# Shaping a nanobody against a TumE family protein

Our target is a TumE family toxin-antitoxin protein from Clostridium: MIKQKLALRKTRFDILEDEYENIISEIFNIDQTGKVSIPGLVTRKKFVFKDNSFLSITEWYTKDGYISYYNYDWYKNKNEIIEKFHSEPHKEKAKQTKTEPFHKHRHDLLGQEIREPNYDLQELYDILDHIESHIIQKIK

Our starting nanobody, numbered sequentially along its chain, is: QVQLVESGGGLVQPGGRLRLSCAASGFTSNIILMQWYRQSPGTERELVAAITIRKGLTDYGDSVKGRFTISRDNAKTTVYLEMNSLKPEDTATYYCSASQNGRRYWGRGTQVTVSS

The predicted pose of the binder on its target:
């Protein structure tokens, strides 16, 4: 099955939050850095999950309501990142992944950031489904 | 073995109606979200409608809101797109999509053409 590029519409957070309420313990309308949303321009949210990890959400919009780029950053705790899911291409072509602009970041055991292709987890629903699977496995 | 099979596309006059179906099979665990996307030549695919499978919560693209309705059958294996008040700009290939276990699956698409 060939993957297709998508025009990413701004997230309906009311629907998303209801769908994943079983894994979310708390929702803040600020991102990890404390920045707030600006209506029509950017949404900033933080979802705290029942395993105490959290997702910092930033979505920037075009005038017609599509996502111009996003950063979804999944943290184990305040100082430890599990994965970052970004849609903005790297300026240097040599650092671009095969799935540019969609890519993800992890930190290895030495704290170095690793930039990887993101073949599947390009919408926030896909990312939350991935996180839910991880949390359910840990609870078992 | 995962399959999404779209049907119900065709040629219709402006103001007409169509019902698209997407039958899902071969999924071994929970399907979380099913969606309809559409694509015209030279454009990116755009979201038309979405439904969450567990709770049946729906969402629509701005250009189709109020005209299209997404629904699912009781077995939660088929989703429908009821398309009313069709316009020439609705002409596109319509694709079904399903999300499971962090993966997104696509059907082959069905053509909808709205022309007088």
């Amino acid at each position: 099955m060939i993957k297709q590029k998508l025009a990413l519409r701004k997230t309906r957070f009311d629907i998303l939050e209801d769908e994943y309420e079983n894994i979310i313990s708390e929702i803040f309308n600020i991102d990890q850095t404390g920045k707030v949303s600006i209506p029509g321009l950017v949404t900033r949210k933080k979802f705290v999950f029942k395993d105490n990890s959290f997702l910092s959400i930033t979505e920037w919009y075009t005038k017609d309501g599509y996502i111009s780029y996003y950063n979804y950053d999944w943290y184990k705790n305040k100082n430890e990142i599990i994965e970052k899911f970004h849609s903005e291409p790297h300026k240097e072509k040599a650092k671009q992944t095969k799935t540019e602009p969609f890519h993800k970041h992890r930190h290895d055991l030495l704290g170095q950031e690793i930039r990887e292709p993101n073949y599947d987890l390009q919408e926030l629903y896909d990312i939350l489904d991935h996180i839910e699977s991880h949390i359910i496995q840990k609870i078992k | 073995q995962v399959q999404l099979v779209e049907s119900g596309g065709g040629l219709v006059q402006p103001g007409g109606r169509l019902r698209l179906s997407c039958a899902a099979s071969g999924f071994t665990s929970n399907i979380i979200l099913m969606q309809w996307y559409r694509q015209s030549p030279g454009t990116e695919r755009e979201l038309v409608a979405a439904i969450t499978i567990r709770k049946g919560l729906t969402d629509y693209g701005d250009s189709v809101k109020g005209r299209f309705t997404i629904s699912r059958d009781n077995a939660k294996t088929t989703v429908y797109l009821e398309m009313n008040s069709l316009k020439p700009e609705d002409t596109a290939t319509y694709y079904c999509s399903a999300s499971q276990n962090g993966r997104r699956y696509w059907g082959r698409g069905t053509q909808v053409t709205v022309s007088s």

Every structure and change in binding here is computed, not measured.

## CDR2 and position 99 of CDR3

If we change the binder's Asp59 to Glu, in CDR2, it will likely bind worse. Aspartate forms salt bridges with the target's Arg9 and Arg12 and rests against Arg12 and Ile15. Glutamate gives no reliable pose, but since the charge is unchanged, we can suspect the extra length.

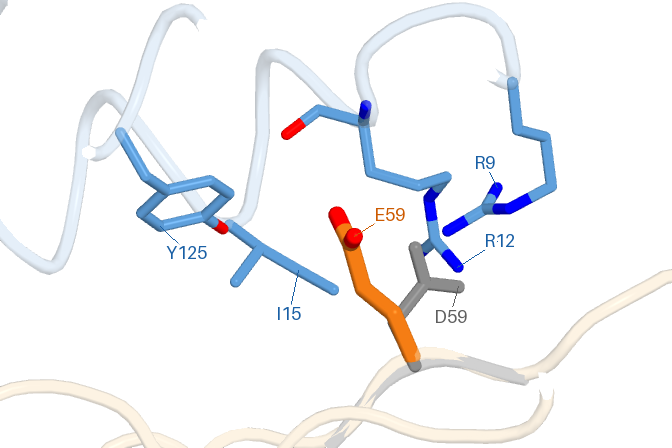
Asp59 to Glu is overlaid on the earlier pose near target Arg9 and Arg12, with the old side chain gray, the new one orange and the target blue. In every panel, a dashed line is a polar contact in that particular model; a bond that most other predictions lack is treated as absent in the text.

Looking at Ser99 to Thr, in CDR3, the predicted verdict is unfavorable. Serine hydrogen-bonds to the target's Asp126. Threonine keeps a hydroxyl, yet the binder's placement becomes uncertain, perhaps because the added methyl crowds that bond.

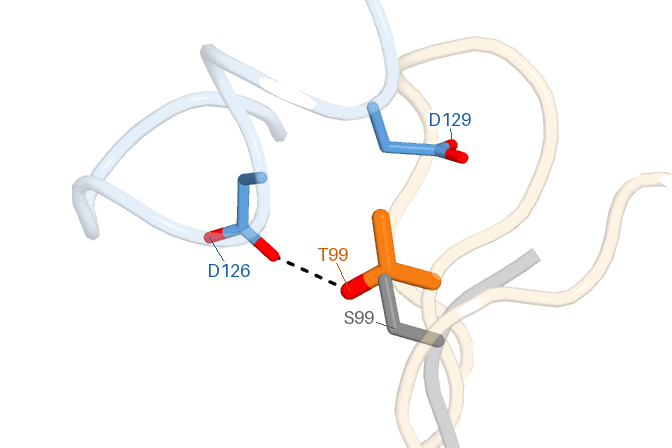
Ser99 to Thr appears beside target Asp126 and Asp129.

Back in CDR2, Thr52 to Lys yields a binder expected to grip less firmly. Threonine touches and hydrogen-bonds to the target's Glu19. Lysine could in principle pair with that acid, but no convincing complex emerges. A flexible, charged chain may suit this spot poorly.

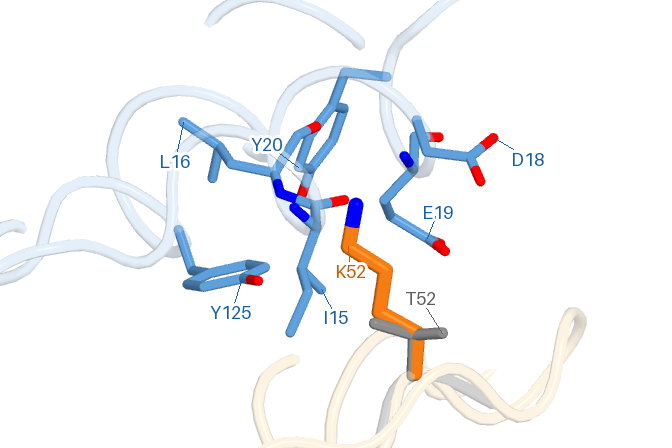
Thr52 to Lys is overlaid on the earlier pose among target Ile15, Glu19 and Tyr125.

We evaluate Lys55 to Ser, also in CDR2, and the computed call is unfavorable. Lysine forms salt bridges with the target's Asp18 and Glu21 and hydrogen-bonds to the Asp18 backbone. Short, neutral serine presumably cannot replace these links, though its pose is too uncertain to tell.

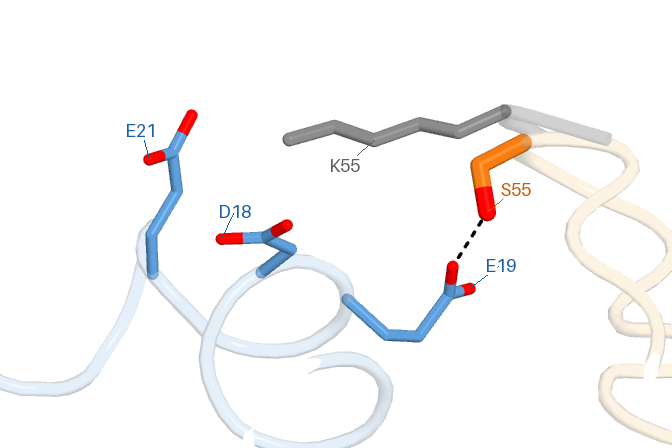
Lys55 to Ser is shown with target Asp18, Glu19 and Glu21.

It would seem that Leu57 to Trp, in CDR2, leaves predicted affinity higher. Like leucine, tryptophan lies against the target's Ile15 and Asp18, but it adds a hydrogen bond to Asp18, while the binder's Lys55 gains contact with target Glu19. A broad ring with a donor plausibly suits this partly greasy, partly acidic surface. This design replaces the start as our template, the one we build on.

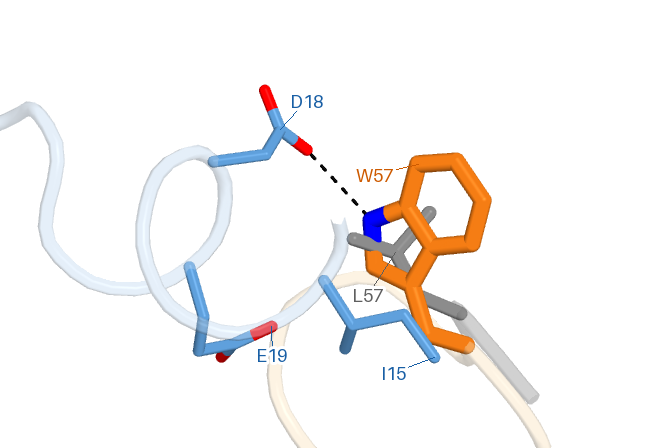
Leu57 to Trp is drawn with target Ile15, Asp18 and Glu19.

For Lys55 to Arg, the modelled verdict is an impaired binder. Lysine engages the target's Asp18, Glu19 and Glu21, whereas arginine gives no dependable pose. With serine also unfavorable, this position appears to need lysine's shape as well as its charge.

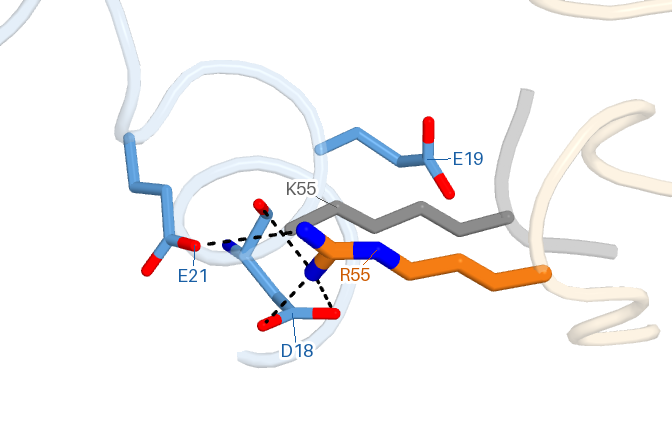
Lys55 to Arg appears beside target Asp18, Glu19 and Glu21.

## Position 35 of CDR1

If we change Gln35 to Arg, the binder is predicted to bind far better. Glutamine hydrogen-bonds to the target's Glu123, while arginine forms salt bridges with both Glu123 and Asp126. The binder's Arg104 also gains contact with target Asp120.

There are costs: the binder's Asp59 loses its packing against target Arg12, and its Gly102 loses a backbone hydrogen bond to target Asp129. Pairing with both acids apparently outweighs them, and Arg35 joins the template.

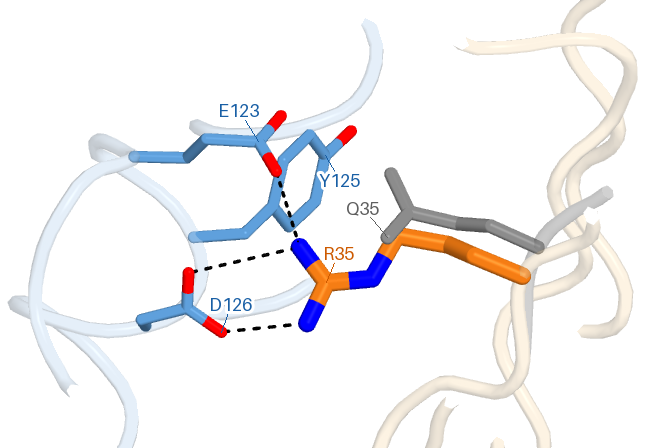
Gln35 to Arg is shown with target Glu123, Tyr125 and Asp126.

Looking at Arg35 to Leu, the computed verdict is strongly unfavorable. Leucine cannot make arginine's salt bridges, and no trustworthy pose remains. A hydrocarbon here probably leaves the target's acids poorly compensated.

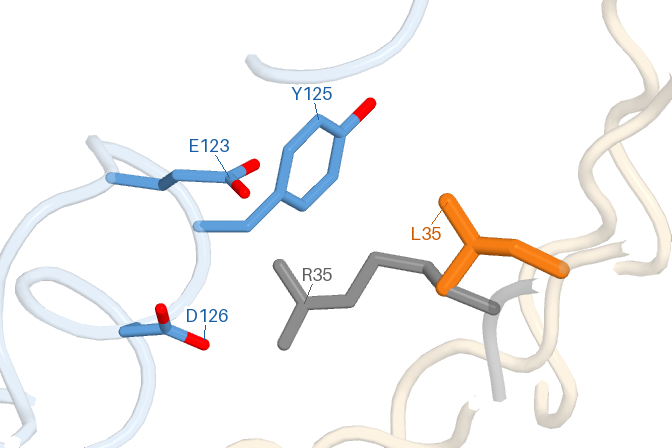
Arg35 to Leu is drawn with target Glu123, Tyr125 and Asp126.

## CDR2 and position 101 of CDR3

Arg54 to Ser, in CDR2, yields a binder expected to grip about as firmly as the template. Arginine pairs with the target's Glu19 and Glu132 and hydrogen-bonds to the Glu19 backbone, while serine only grazes Glu19. New packing may compensate, as the binder's Trp57 and Asp59 settle against target Glu19 and Arg12, respectively. We keep arginine.

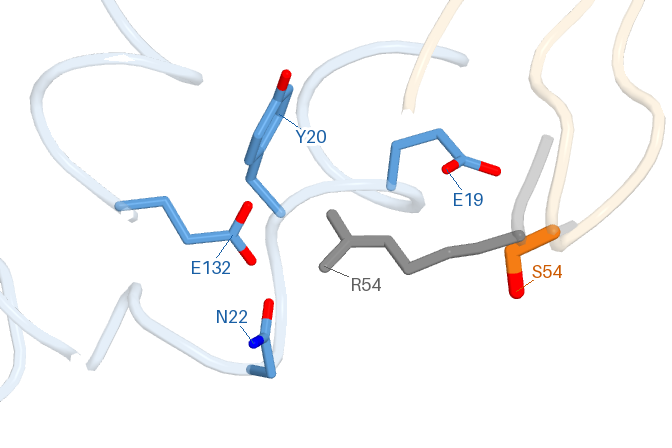
Arg54 to Ser appears near target Glu19, Tyr20 and Glu132.

We evaluate Asp59 to Ser, and the predicted call is strongly unfavorable. The salt bridge to the target's Arg12 disappears, serine finds no lasting partner, and the binder's Arg45 stops packing against target Leu6. Recalling the glutamate design, we can infer that both charge and reach matter here.

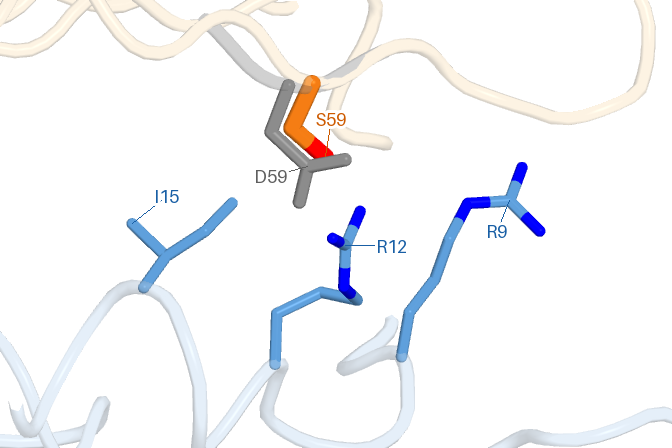
Asp59 to Ser is shown with target Arg9, Arg12 and Ile15.

It would seem that Trp57 to Tyr leaves modelled affinity far lower. Yet tyrosine keeps the packing against the target's Ile15 and Asp18 and the hydrogen bond to Asp18, so the local contacts do not explain it. In the binder's framework, Glu44 loses contact with target Ala7, and Arg45 loses a backbone hydrogen bond with target Lys5, possibly reflecting a shift in how the nanobody sits.

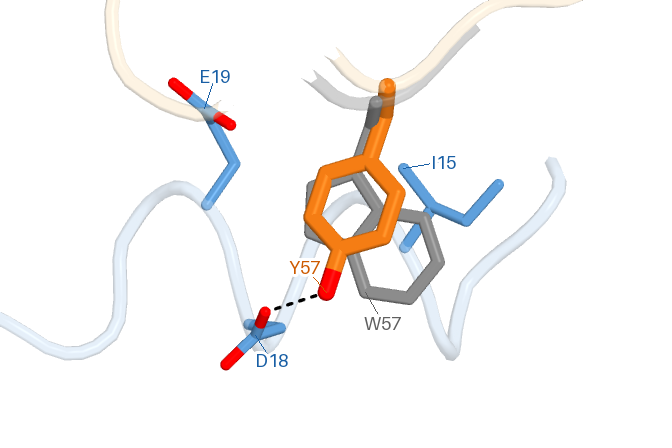
Trp57 to Tyr is drawn with target Ile15, Asp18 and Glu19.

For Asn101 to Ser, in CDR3, the predicted verdict is a roughly equivalent binder. Asparagine only brushes the target's Asp129 and Ser133, and serine makes no persistent contact, so there seems little to lose. The template stays as it is.

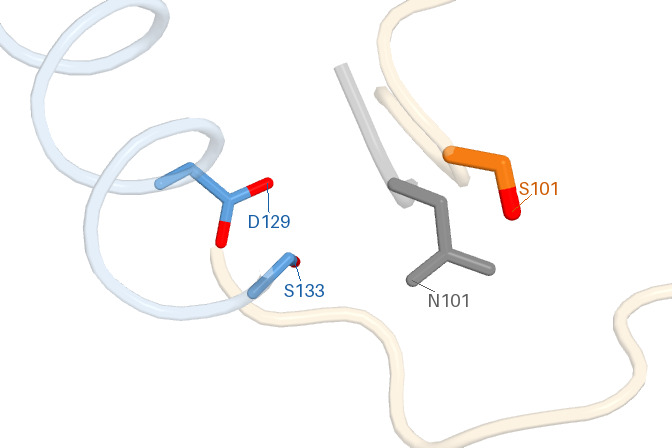
Asn101 to Ser appears beside target Asp129 and Ser133.

If we change Thr52 to Trp, the binder is expected to bind better. Tryptophan gives up threonine's hydrogen bond to the target's Glu19, but still touches that residue and now reaches Ile15 and Tyr125. Elsewhere, the binder's Asp59 regains packing against target Arg12, while its Ile32 and Lys55 lose packing against target Tyr20 and Glu19, respectively.

So size alone probably does not explain the lysine result: a flat ring may cover this surface better than a charged chain can. We carry Trp52 forward.

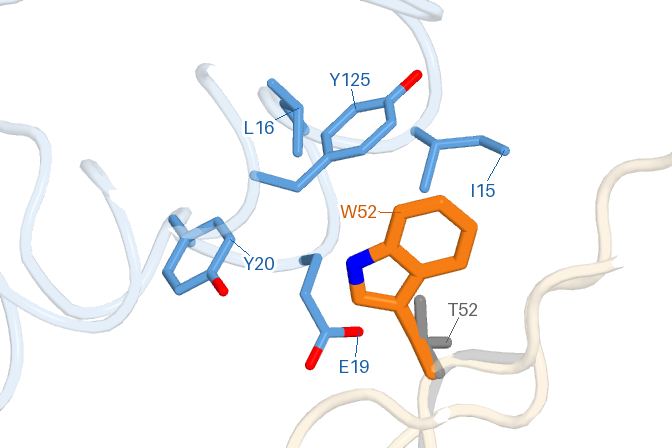
Thr52 to Trp is shown among target Ile15, Glu19 and Tyr125.

## CDR1 and position 104 of CDR3

Looking at the reversal, Arg35 to Gln, the computed verdict is unfavorable. The salt bridges to the target's Glu123 and Asp126 give way to a hydrogen bond with Glu123, and the binder's Arg104 loses its packing and backbone hydrogen bond with target Asp120. Arg35 may therefore also help seat CDR3.

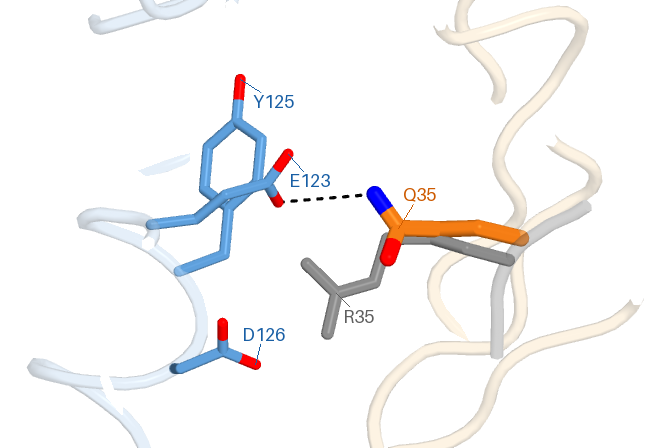
Arg35 to Gln is drawn with target Glu123, Tyr125 and Asp126.

Leu33 to Asn, in CDR1, yields a binder predicted to grip far less firmly. Leucine leans on the target's Tyr125, whereas asparagine, similar in size but polar, merely skims Asp129. The binder's Glu44 and Arg45 also lose some of their contacts around target Lys5 and Leu6. That suggests the nonpolar contact helps anchor the wider interface.

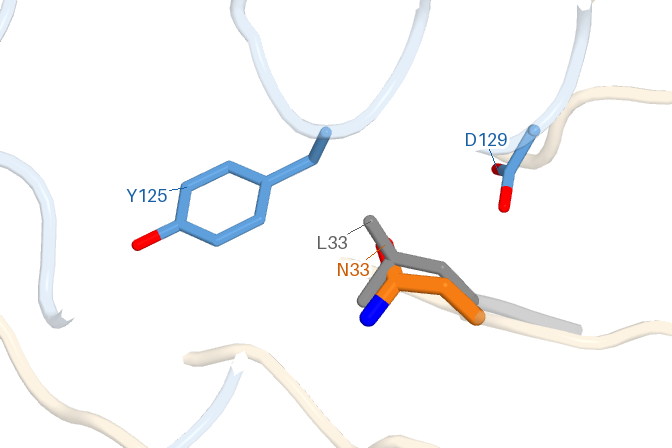
Leu33 to Asn appears beside target Tyr125 and Asp129.

We evaluate Arg104 to Lys, in CDR3, and the modelled call is neutral. Lysine preserves the salt bridges to the target's Glu123 and Asp126, along with the packing and backbone hydrogen bond to Asp120, and adds packing against Asp126. Either positive side chain seems to serve, and the template retains arginine.

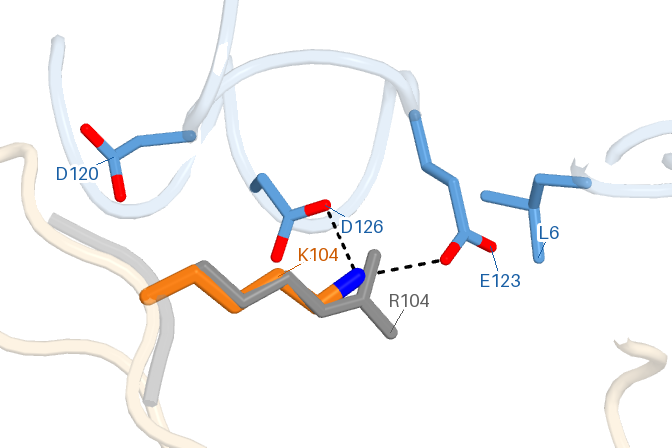
Arg104 to Lys is shown with target Asp120, Glu123 and Asp126.

## The whole interface

Our best design carries three mutations, Gln35 to Arg, Thr52 to Trp and Leu57 to Trp, and is predicted to bind far better than the start, with a confidently modelled interface.

Its sequence is: QVQLVESGGGLVQPGGRLRLSCAASGFTSNIILMRWYRQSPGTERELVAAIWIRKGWTDYGDSVKGRFTISRDNAKTTVYLEMNSLKPEDTATYYCSASQNGRRYWGRGTQVTVSS

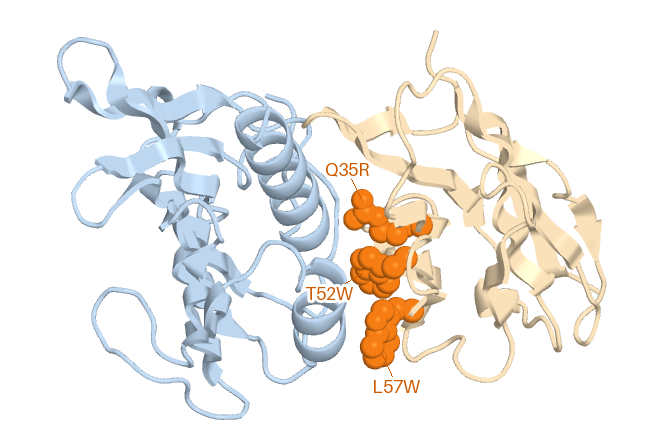
The final complex shows the target in pale blue and the binder in pale orange, with side chains that differ from the start as orange spheres.

So what does this target want? The predictions favor specific charge pairings: the binder's Arg35 against target Glu123 and Asp126, supported by arginine or lysine at 104; its Lys55 against target Asp18 and Glu21; and its Asp59 against target Arg12. They also favor nonpolar cover for the target's Ile15 and Tyr125, supplied by the binder's Leu33, Trp52 and Trp57. Framework residues Tyr37, Glu44 and Arg45 engage the target around Leu6, though no design varies them.

Binder positions 54 and 101 tolerate serine. The predictions argue against removing the charge at 35, 55 or 59, or placing asparagine at 33 or lysine at 52. They also discourage several swaps that look conservative: arginine at 55, tyrosine at 57, glutamate at 59 and threonine for the small serine at 99.